# Substitutions in a minibinder against a Bdellovibrio chemoreceptor zinc-binding domain-containing protein

Target sequence: MKTNDIVLAHAKYKLSLRNFVENGSELQVPDEDLLFWLRDNKRSLSHLPAFQHLEKEHEAFCNYVSAVLTLVDAGQRSQARELIKSEMFVLLSEEIVSSIAVLERAAK

Starting binder, 69 residues: NMSKEEVKEKIEEYLELASNFFLEAIFSKAEILIELGEITPEEALKKLERIPTLAKKEIEKVLERVKNN

Structure prediction before any mutation:
């Protein structure tokens, strides 16, 4: 999977998460395409600090999403909505996209 | 069914983990970017000062609302 495809998959996941929080639509847990990509490439790329960095950012994102999902499951949709609209969520997502670009440069 | 207190504890745990992993990643990224010459140490410090504060503020807002509901 190319890096552009991973960025698009991440964006699609965020839309799915928003729809789940707003409307209770079906949601895959969490950011599966990026998760699989990281797992598939770990052996070949894990020697790069940029890859290790992206893994940690993705872990941060997934924990944040777990908080969102816990709130929805507990019936607290308005608080879940606040989390996905927050500057923190935007920062987590933007740093992932930025780090994919850094990794692409580091791996050539 | 989880109680209000159990939900709060679980949310707090997830958000703390998210914050800790994010902060660790931001420091590592700054080091990589400085080594590559893409940012100066001063630019990295400025970003590192602001981002943890914003993250902490947003987490505190959510925890206060869960506490009051």
């Amino acid at each position: 999977m190319k890096t552009n495809d991973i960025v698009l998959a991440h964006a699609k996941y965020k839309l799915s998460l928003r729809n789940f929080v707003e409307n209770g639509s079906e949601l895959q847990v969490p950011d599966e395409d990026l998760l699989f990509w990281l797992r598939d490439n770990k052996r070949s790329l894990s020697h790069l600090p940029a890859f290790q960095h992206l893994e940690k950012e993705h872990e941060a994102f997934c924990n944040y999403v777990s908080a969102v999902l816990t709130l929805v499951d507990a019936g607290q949709r308005s608080q879940a909505r606040e989390l996905i609209k927050s500057e923190m969520f935007v920062l987590l997502s933007e740093e992932i996209v930025s780090s994919i670009a850094v990794l692409e440069r580091a791996a050539k | 069914n989880m109680s209000k207190e159990e939900v709060k504890e679980k949310i707090e745990e997830y958000l703390e983990l998210a914050s800790n992993f994010f902060l660790e990643a931001i420091f590592s990224k700054a080091e990589i970017l400085i080594e590559l010459g893409e940012i100066t140490p001063e630019e990295a410090l400025k970003k590192l000062e602001r981002i943890p504060t914003l993250a902490k503020k947003e987490i505190e807002k959510v925890l206060e609302r869960v506490k009051n509901n």

The site on this Bdellovibrio protein was largely helical. Binder helix 1 ran along the target from A74 to P49 and also reached target M88, L91, L92 and E95, while helix 2 lay against target E82, L83, S86 and M88. All structures and binding effects reported here were computed, and none was measured. Each design was made from, and compared with, the best one so far, called the template.

(1) L17G removed a helix 1 side chain that had rested on target N63. In the prediction, this seemed not to matter for binding. G17 only grazed N63, suggesting that the leucine contact had contributed little. The starting binder remained the template.

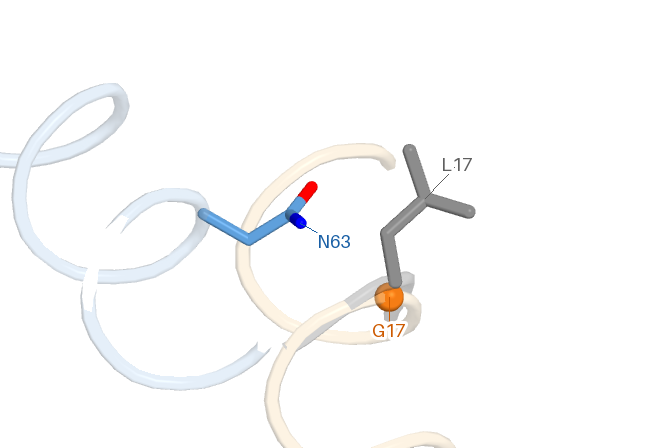
L17G beside target N63, with the old side chain in gray, the new one in orange and target residues in blue. Only one of the repeated predictions is pictured each time, with dashes for its possible hydrogen bonds; the description keeps to bonds found in a majority of the models.

(2) R65E reversed the charge of a helix 2 residue that had lain against target E82 and formed a salt bridge with it. The variant was predicted to be a far better binder and became the template. E65 contacted target Q79, while binder L54 gained target M88 and binder E58 gained target L83. The contacts did not readily explain so large a gain, although helix 2 may have seated more favorably.

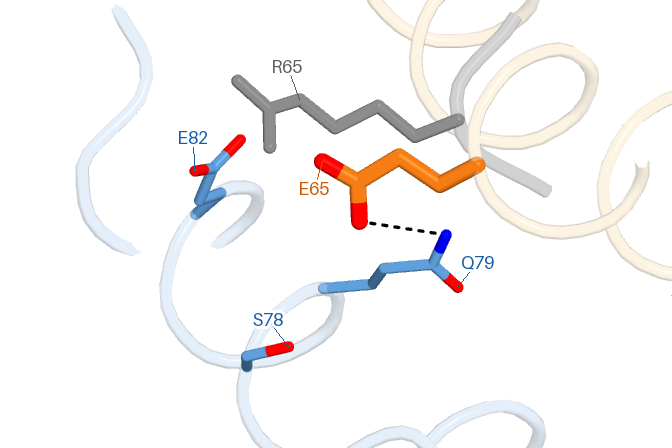
R65E with target S78, Q79 and E82.

(3) V7A, R50Q and E65T were combined. V7 had touched target A74, R50 had paired with target E87, and E65 had met target Q79. Predicted engagement was severely impaired. A7 hardly reached the target, Q50 had no stable partner, and T65 lay on target E82. Lost packing and the lost salt bridge may both have contributed.

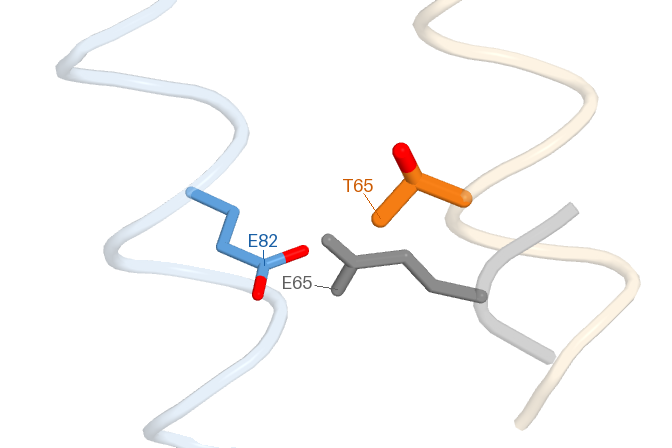
E65T near target E82, with the old binder superimposed on the new pose.

(4) F21H changed a helix 1 ring lying on target E59 and A60, and V66N changed a loop residue that had grazed target Q79. Introducing them lowered the predicted affinity. H21 kept both contacts, and N66 hydrogen-bonded to target Q76 and Q79. The contacts gave no clear cause, though the more polar histidine may have suited A60 less well.

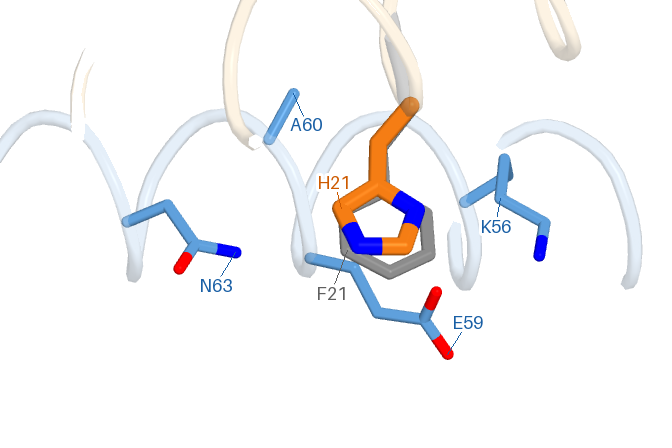
F21H with target K56, E59, A60 and N63.

(5) I11Q, Y14F and L15M altered neighboring turns of helix 1. All three original residues had touched target A67, with I11 also on target T70 and L71, Y14 on S66, and L15 on Y64. Modelled engagement waned sharply, and the binder could not be placed with confidence. A polar glutamine on this largely nonpolar patch was a plausible cause, but was not tested alone.

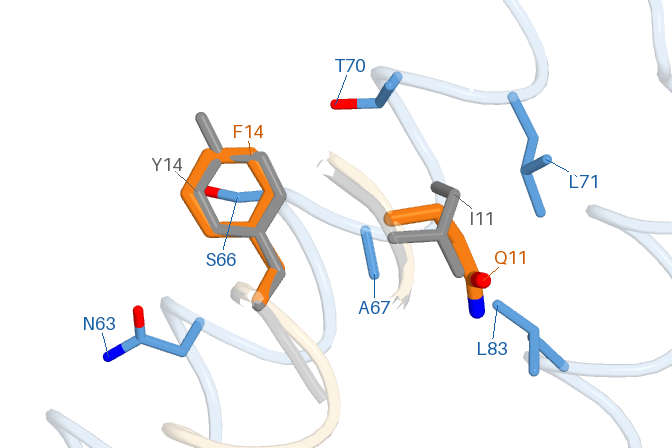
Y14F and I11Q with target N63, S66, A67, T70, L71 and L83.

(6) I26K replaced a helix 1 residue that had packed against target E95. The computed verdict was much worse, and no reliable bound arrangement emerged. Although lysine could in principle pair with glutamate, the position probably needed nonpolar packing more than another positive charge near binder K29.

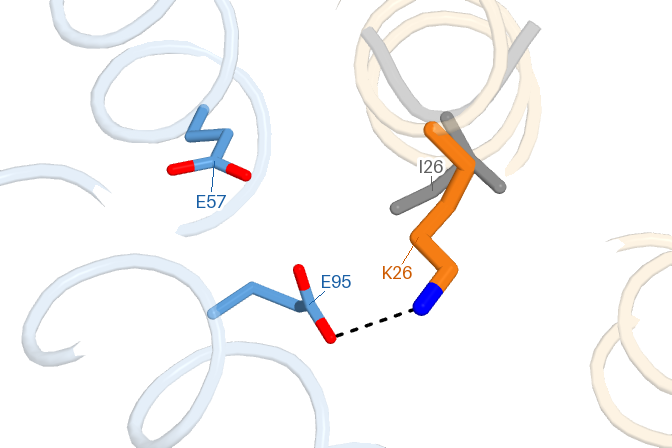
I26K with target E57 and E95.

(7) I11A, F21R and I51A were made together. I11 had covered target A67, T70 and L71, F21 had covered target E59 and A60, and I51 had no lasting target contact. The set seemed to hurt predicted binding badly. A11 retained only L71, while R21 stayed on A60 and formed a salt bridge with E59. That bridge apparently could not offset the reduced nonpolar packing and the loss of two other salt bridges, from binder E24 and R50.

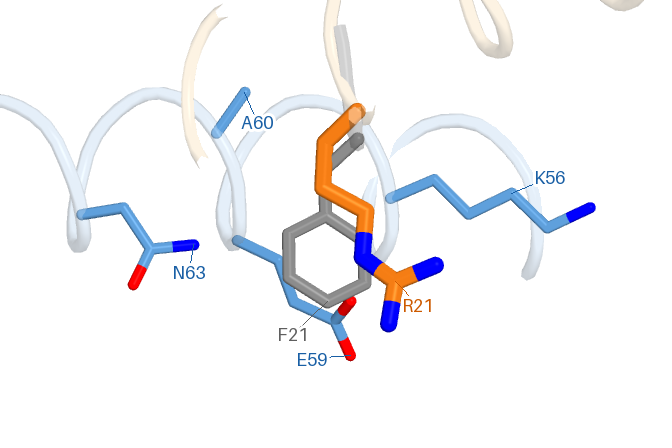
F21R with target K56, E59, A60 and N63.

(8) E24K reversed a helix 1 charge that had paired with target K56, and L54V shortened a helix 2 residue lying on target E87 and M88. The result was predicted to be a poorer binder than the template. K24 found no steady partner, and V54 reached only E87. Either repulsion from K56 or reduced coverage of M88 could have been responsible.

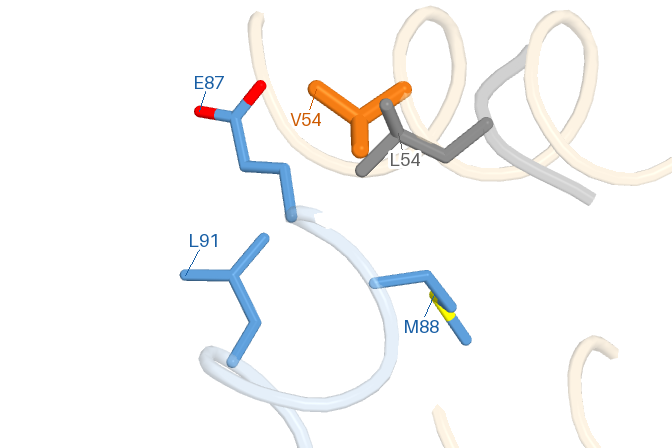
L54V with target E87, M88 and L91.

(9) Y14F, F21M and A25T changed helix 1 residues that had touched target S66 and A67, E59 and A60, and E57, respectively. With these substitutions, engagement was expected to be impaired. All those contacts survived, M21 added target K56, and T25 added target H53 and K56. The extra contacts may have reflected crowding instead of a closer fit.

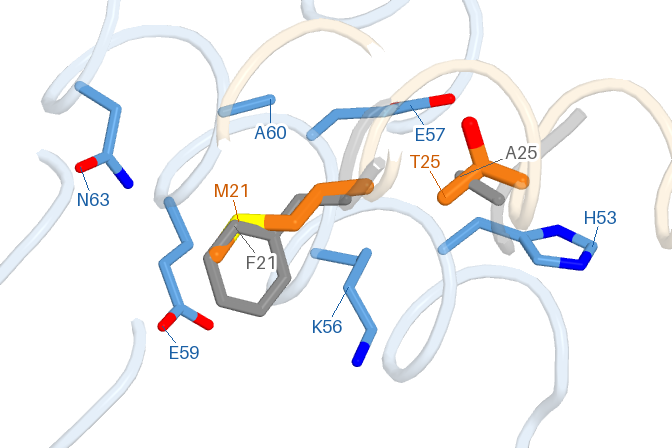
F21M and A25T with target H53, K56, E57, E59, A60 and N63.

(10) L17Q placed an amide where leucine had rested on target N63. Introducing it lowered the computed affinity. Q17 still lay against N63 without forming a hydrogen bond. Since glycine had been tolerated here in the starting binder, the contacts left the decline unexplained.

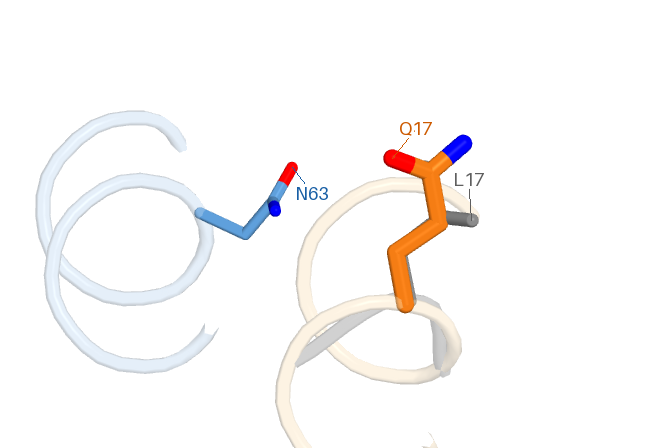
L17Q beside target N63.

(11) A25I enlarged a small helix 1 residue facing target E57. Predicted engagement fell steeply. I25 touched target K56 as well as E57. Together with the threonine in design 9, this suggested that a branched side chain was too bulky where the helices approached closely.

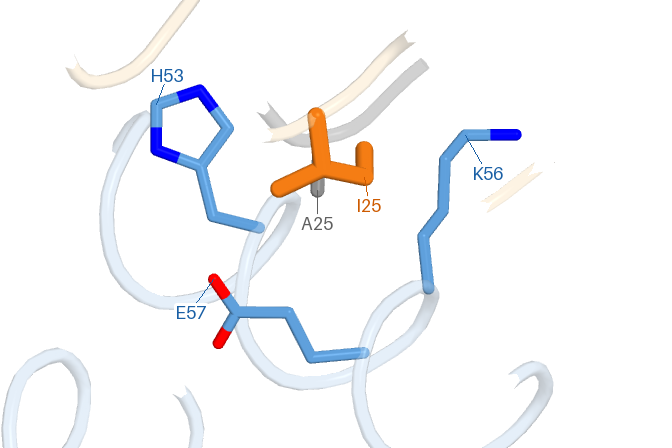
A25I with target H53, K56 and E57.

(12) Y14L replaced the helix 1 ring on target S66 and A67, and A55W enlarged a helix 2 residue touching target M88. The predicted call was better, and this design became the template. L14 preserved both contacts, while W55 spanned target Y64 and M88. The indole plausibly filled nonpolar space that alanine had left open, although the two substitutions were not separated.

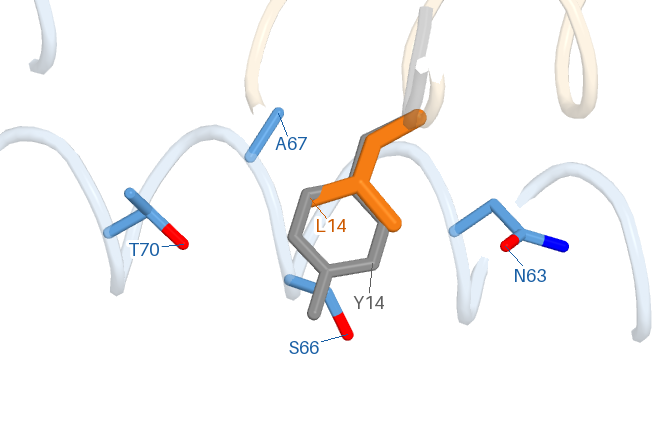
Y14L with target N63, S66, A67 and T70.

(13) F22M replaced the helix 1 ring that had sat against target L91, L92 and E95. It seemed to hurt modelled binding greatly. M22 kept only L92, and binder S28 lost its hydrogen bond to target H53. A flexible methionine probably filled this surface less well than a broad, rigid ring.

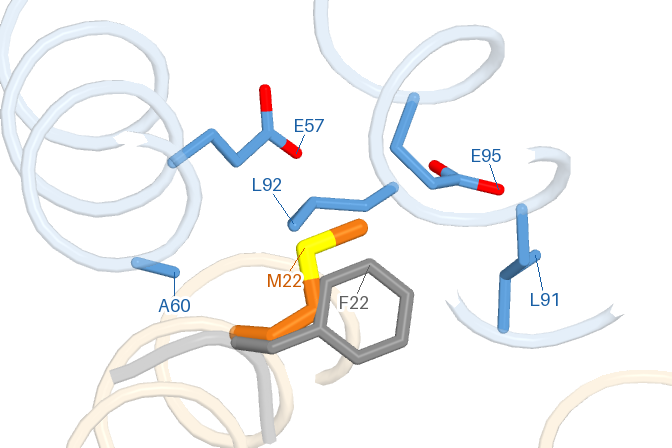
F22M with target E57, A60, L91, L92 and E95.

(14) A25N changed the alanine facing target E57, and K47Y changed a helix 2 residue with no persistent target contact in the template. The variant was predicted to be a far poorer binder. N25 lay on target H53 and K56, with a hydrogen bond to H53 involving the backbone, and Y47 packed on and hydrogen-bonded to target E95. Binder E24, I26 and S28 all lost contacts, which was consistent with crowding at position 25, though Y47 may have shared the blame.

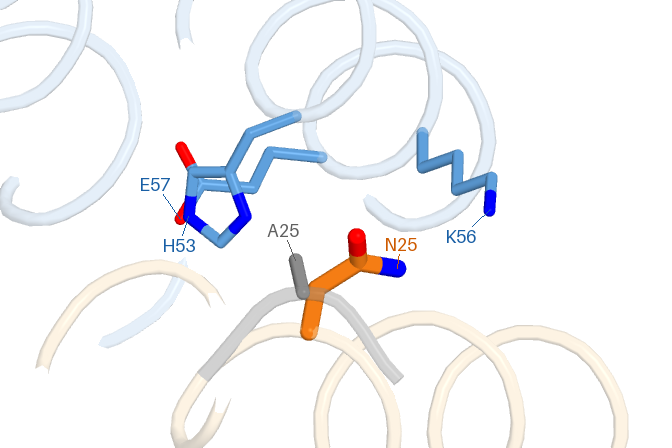
A25N with target H53, K56 and E57.

(15) L17G, F21H and F22M were combined in helix 1, where the original residues had touched target N63, E59 and A60, and L91, L92 and E95, respectively. Engagement was expected to be heavily impaired. G17 scarcely met N63, and binder A18 lost target N63 and Y64. H21 and M22 retained their predecessors' partners, so any cost of methionine probably lay in the quality of its fit as well as its reach.

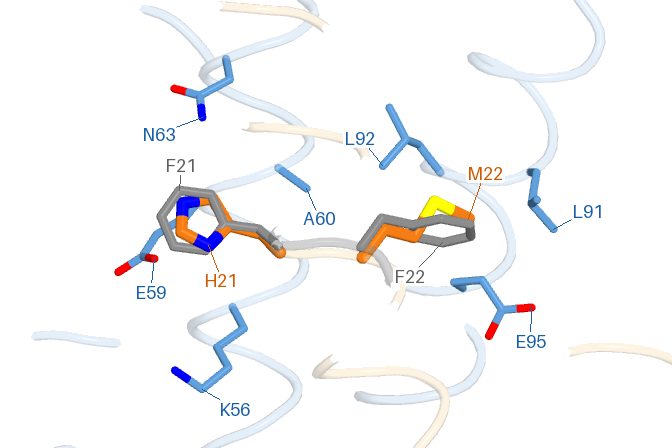
F22M and F21H with target K56, E59, A60, N63, L91, L92 and E95.

(16) K10S, K29I and V62I were made together. K10 had touched target T70, and V62 target L83. K29 had lain on target H53, formed salt bridges with target E57 and E95, and hydrogen-bonded to target S99 and the E95 backbone. Introducing the three drastically lowered the predicted affinity and left no trustworthy pose. Isoleucine could not make the polar bonds of K29, making this the likeliest cause, though it was not isolated.

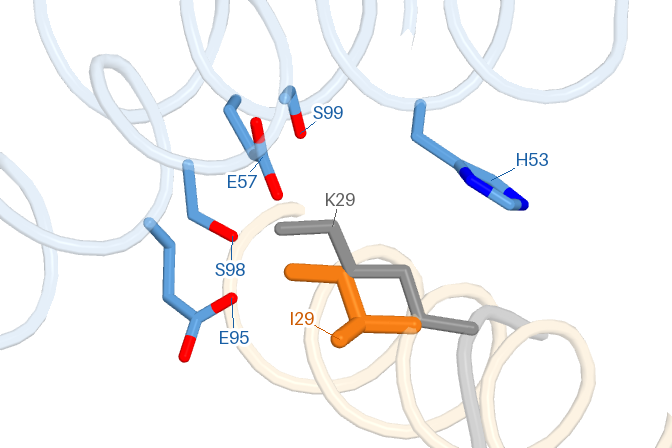
K29I with target H53, E57, E95, S98 and S99, with the variant superimposed on the earlier design's pose.

(17) L17K changed the helix 1 residue on target N63, while L54M and E58L changed helix 2 residues on target E87 and M88, respectively. Computed engagement intensified, and the design became the template. K17 stayed on N63, M54 covered both E87 and M88, and L58 contacted target Y64, L83, S86 and M88. Exchanging a carboxylate for leucine on this mostly nonpolar patch was an attractive explanation, but credit belonged to the set.

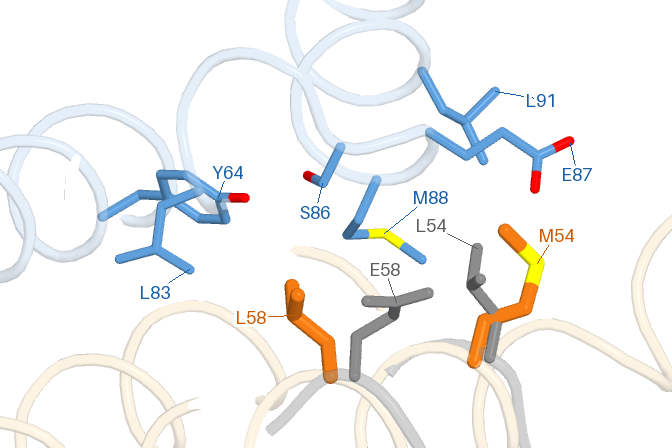
E58L and L54M with target Y64, L83, S86, E87, M88 and L91.

(18) F21L and F22M replaced adjacent helix 1 rings. F21 had covered target K56, E59 and A60, and F22 target M88, L91, L92 and E95. The modelled verdict was worse. L21 lost K56, M22 lost E95, and binder A18 again lost target N63 and Y64. The aliphatic side chains appeared to support this stretch of the interface less well.

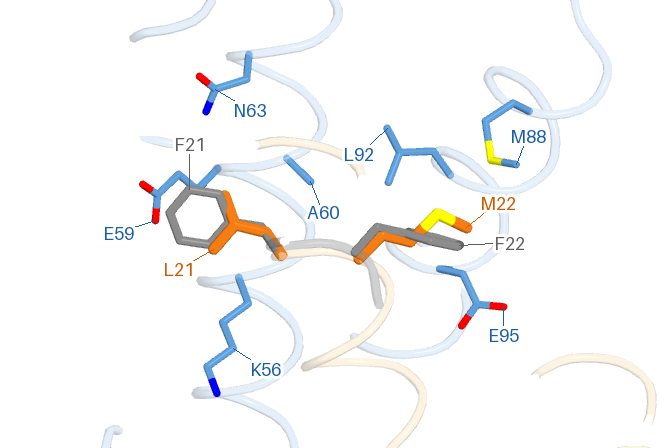
F22M and F21L with target K56, E59, A60, N63, M88, L92 and E95.

Design 17 was the best overall, carrying Y14L, L17K, L54M, A55W, E58L and R65E. It was predicted to bind far better than the starting binder, with a confidently modelled interface.

Final binder: NMSKEEVKEKIEELLEKASNFFLEAIFSKAEILIELGEITPEEALKKLERIPTMWKKLIEKVLEEVKNN

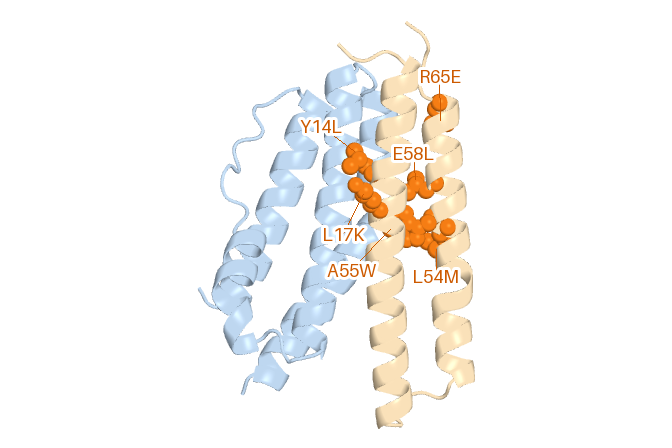
The final complex, with the target in pale blue, the binder in pale orange and side chains differing from the start as orange spheres.

The predictions favored a nonpolar core shared between the two binder helices. In helix 1, this meant phenylalanine at 22 against target M88, L91 and L92, isoleucine at 26, and a small alanine at 25. Substitutions made in combination also supported keeping I11 over target A67, T70 and L71, and F21 over target A60, while leucine was accommodated at 14. In helix 2, the favored designs covered target Y64, L83 and M88 with large hydrophobic side chains, namely M54, W55 and L58.

Around this core, the predictions favored retaining binder K29 between target E57 and E95, and probably binder E24 beside target K56. At position 65, glutamate was strongly preferred to arginine despite the nearby target E82. Position 17 gave mixed results and showed no clear chemical preference.

The changes to avoid were added bulk at 25, lysine at 26, methionine at 22 and, less certainly, polar or smaller residues at 11 and 21. A new hydrogen bond or salt bridge was not enough to improve predicted binding when packing elsewhere was disturbed.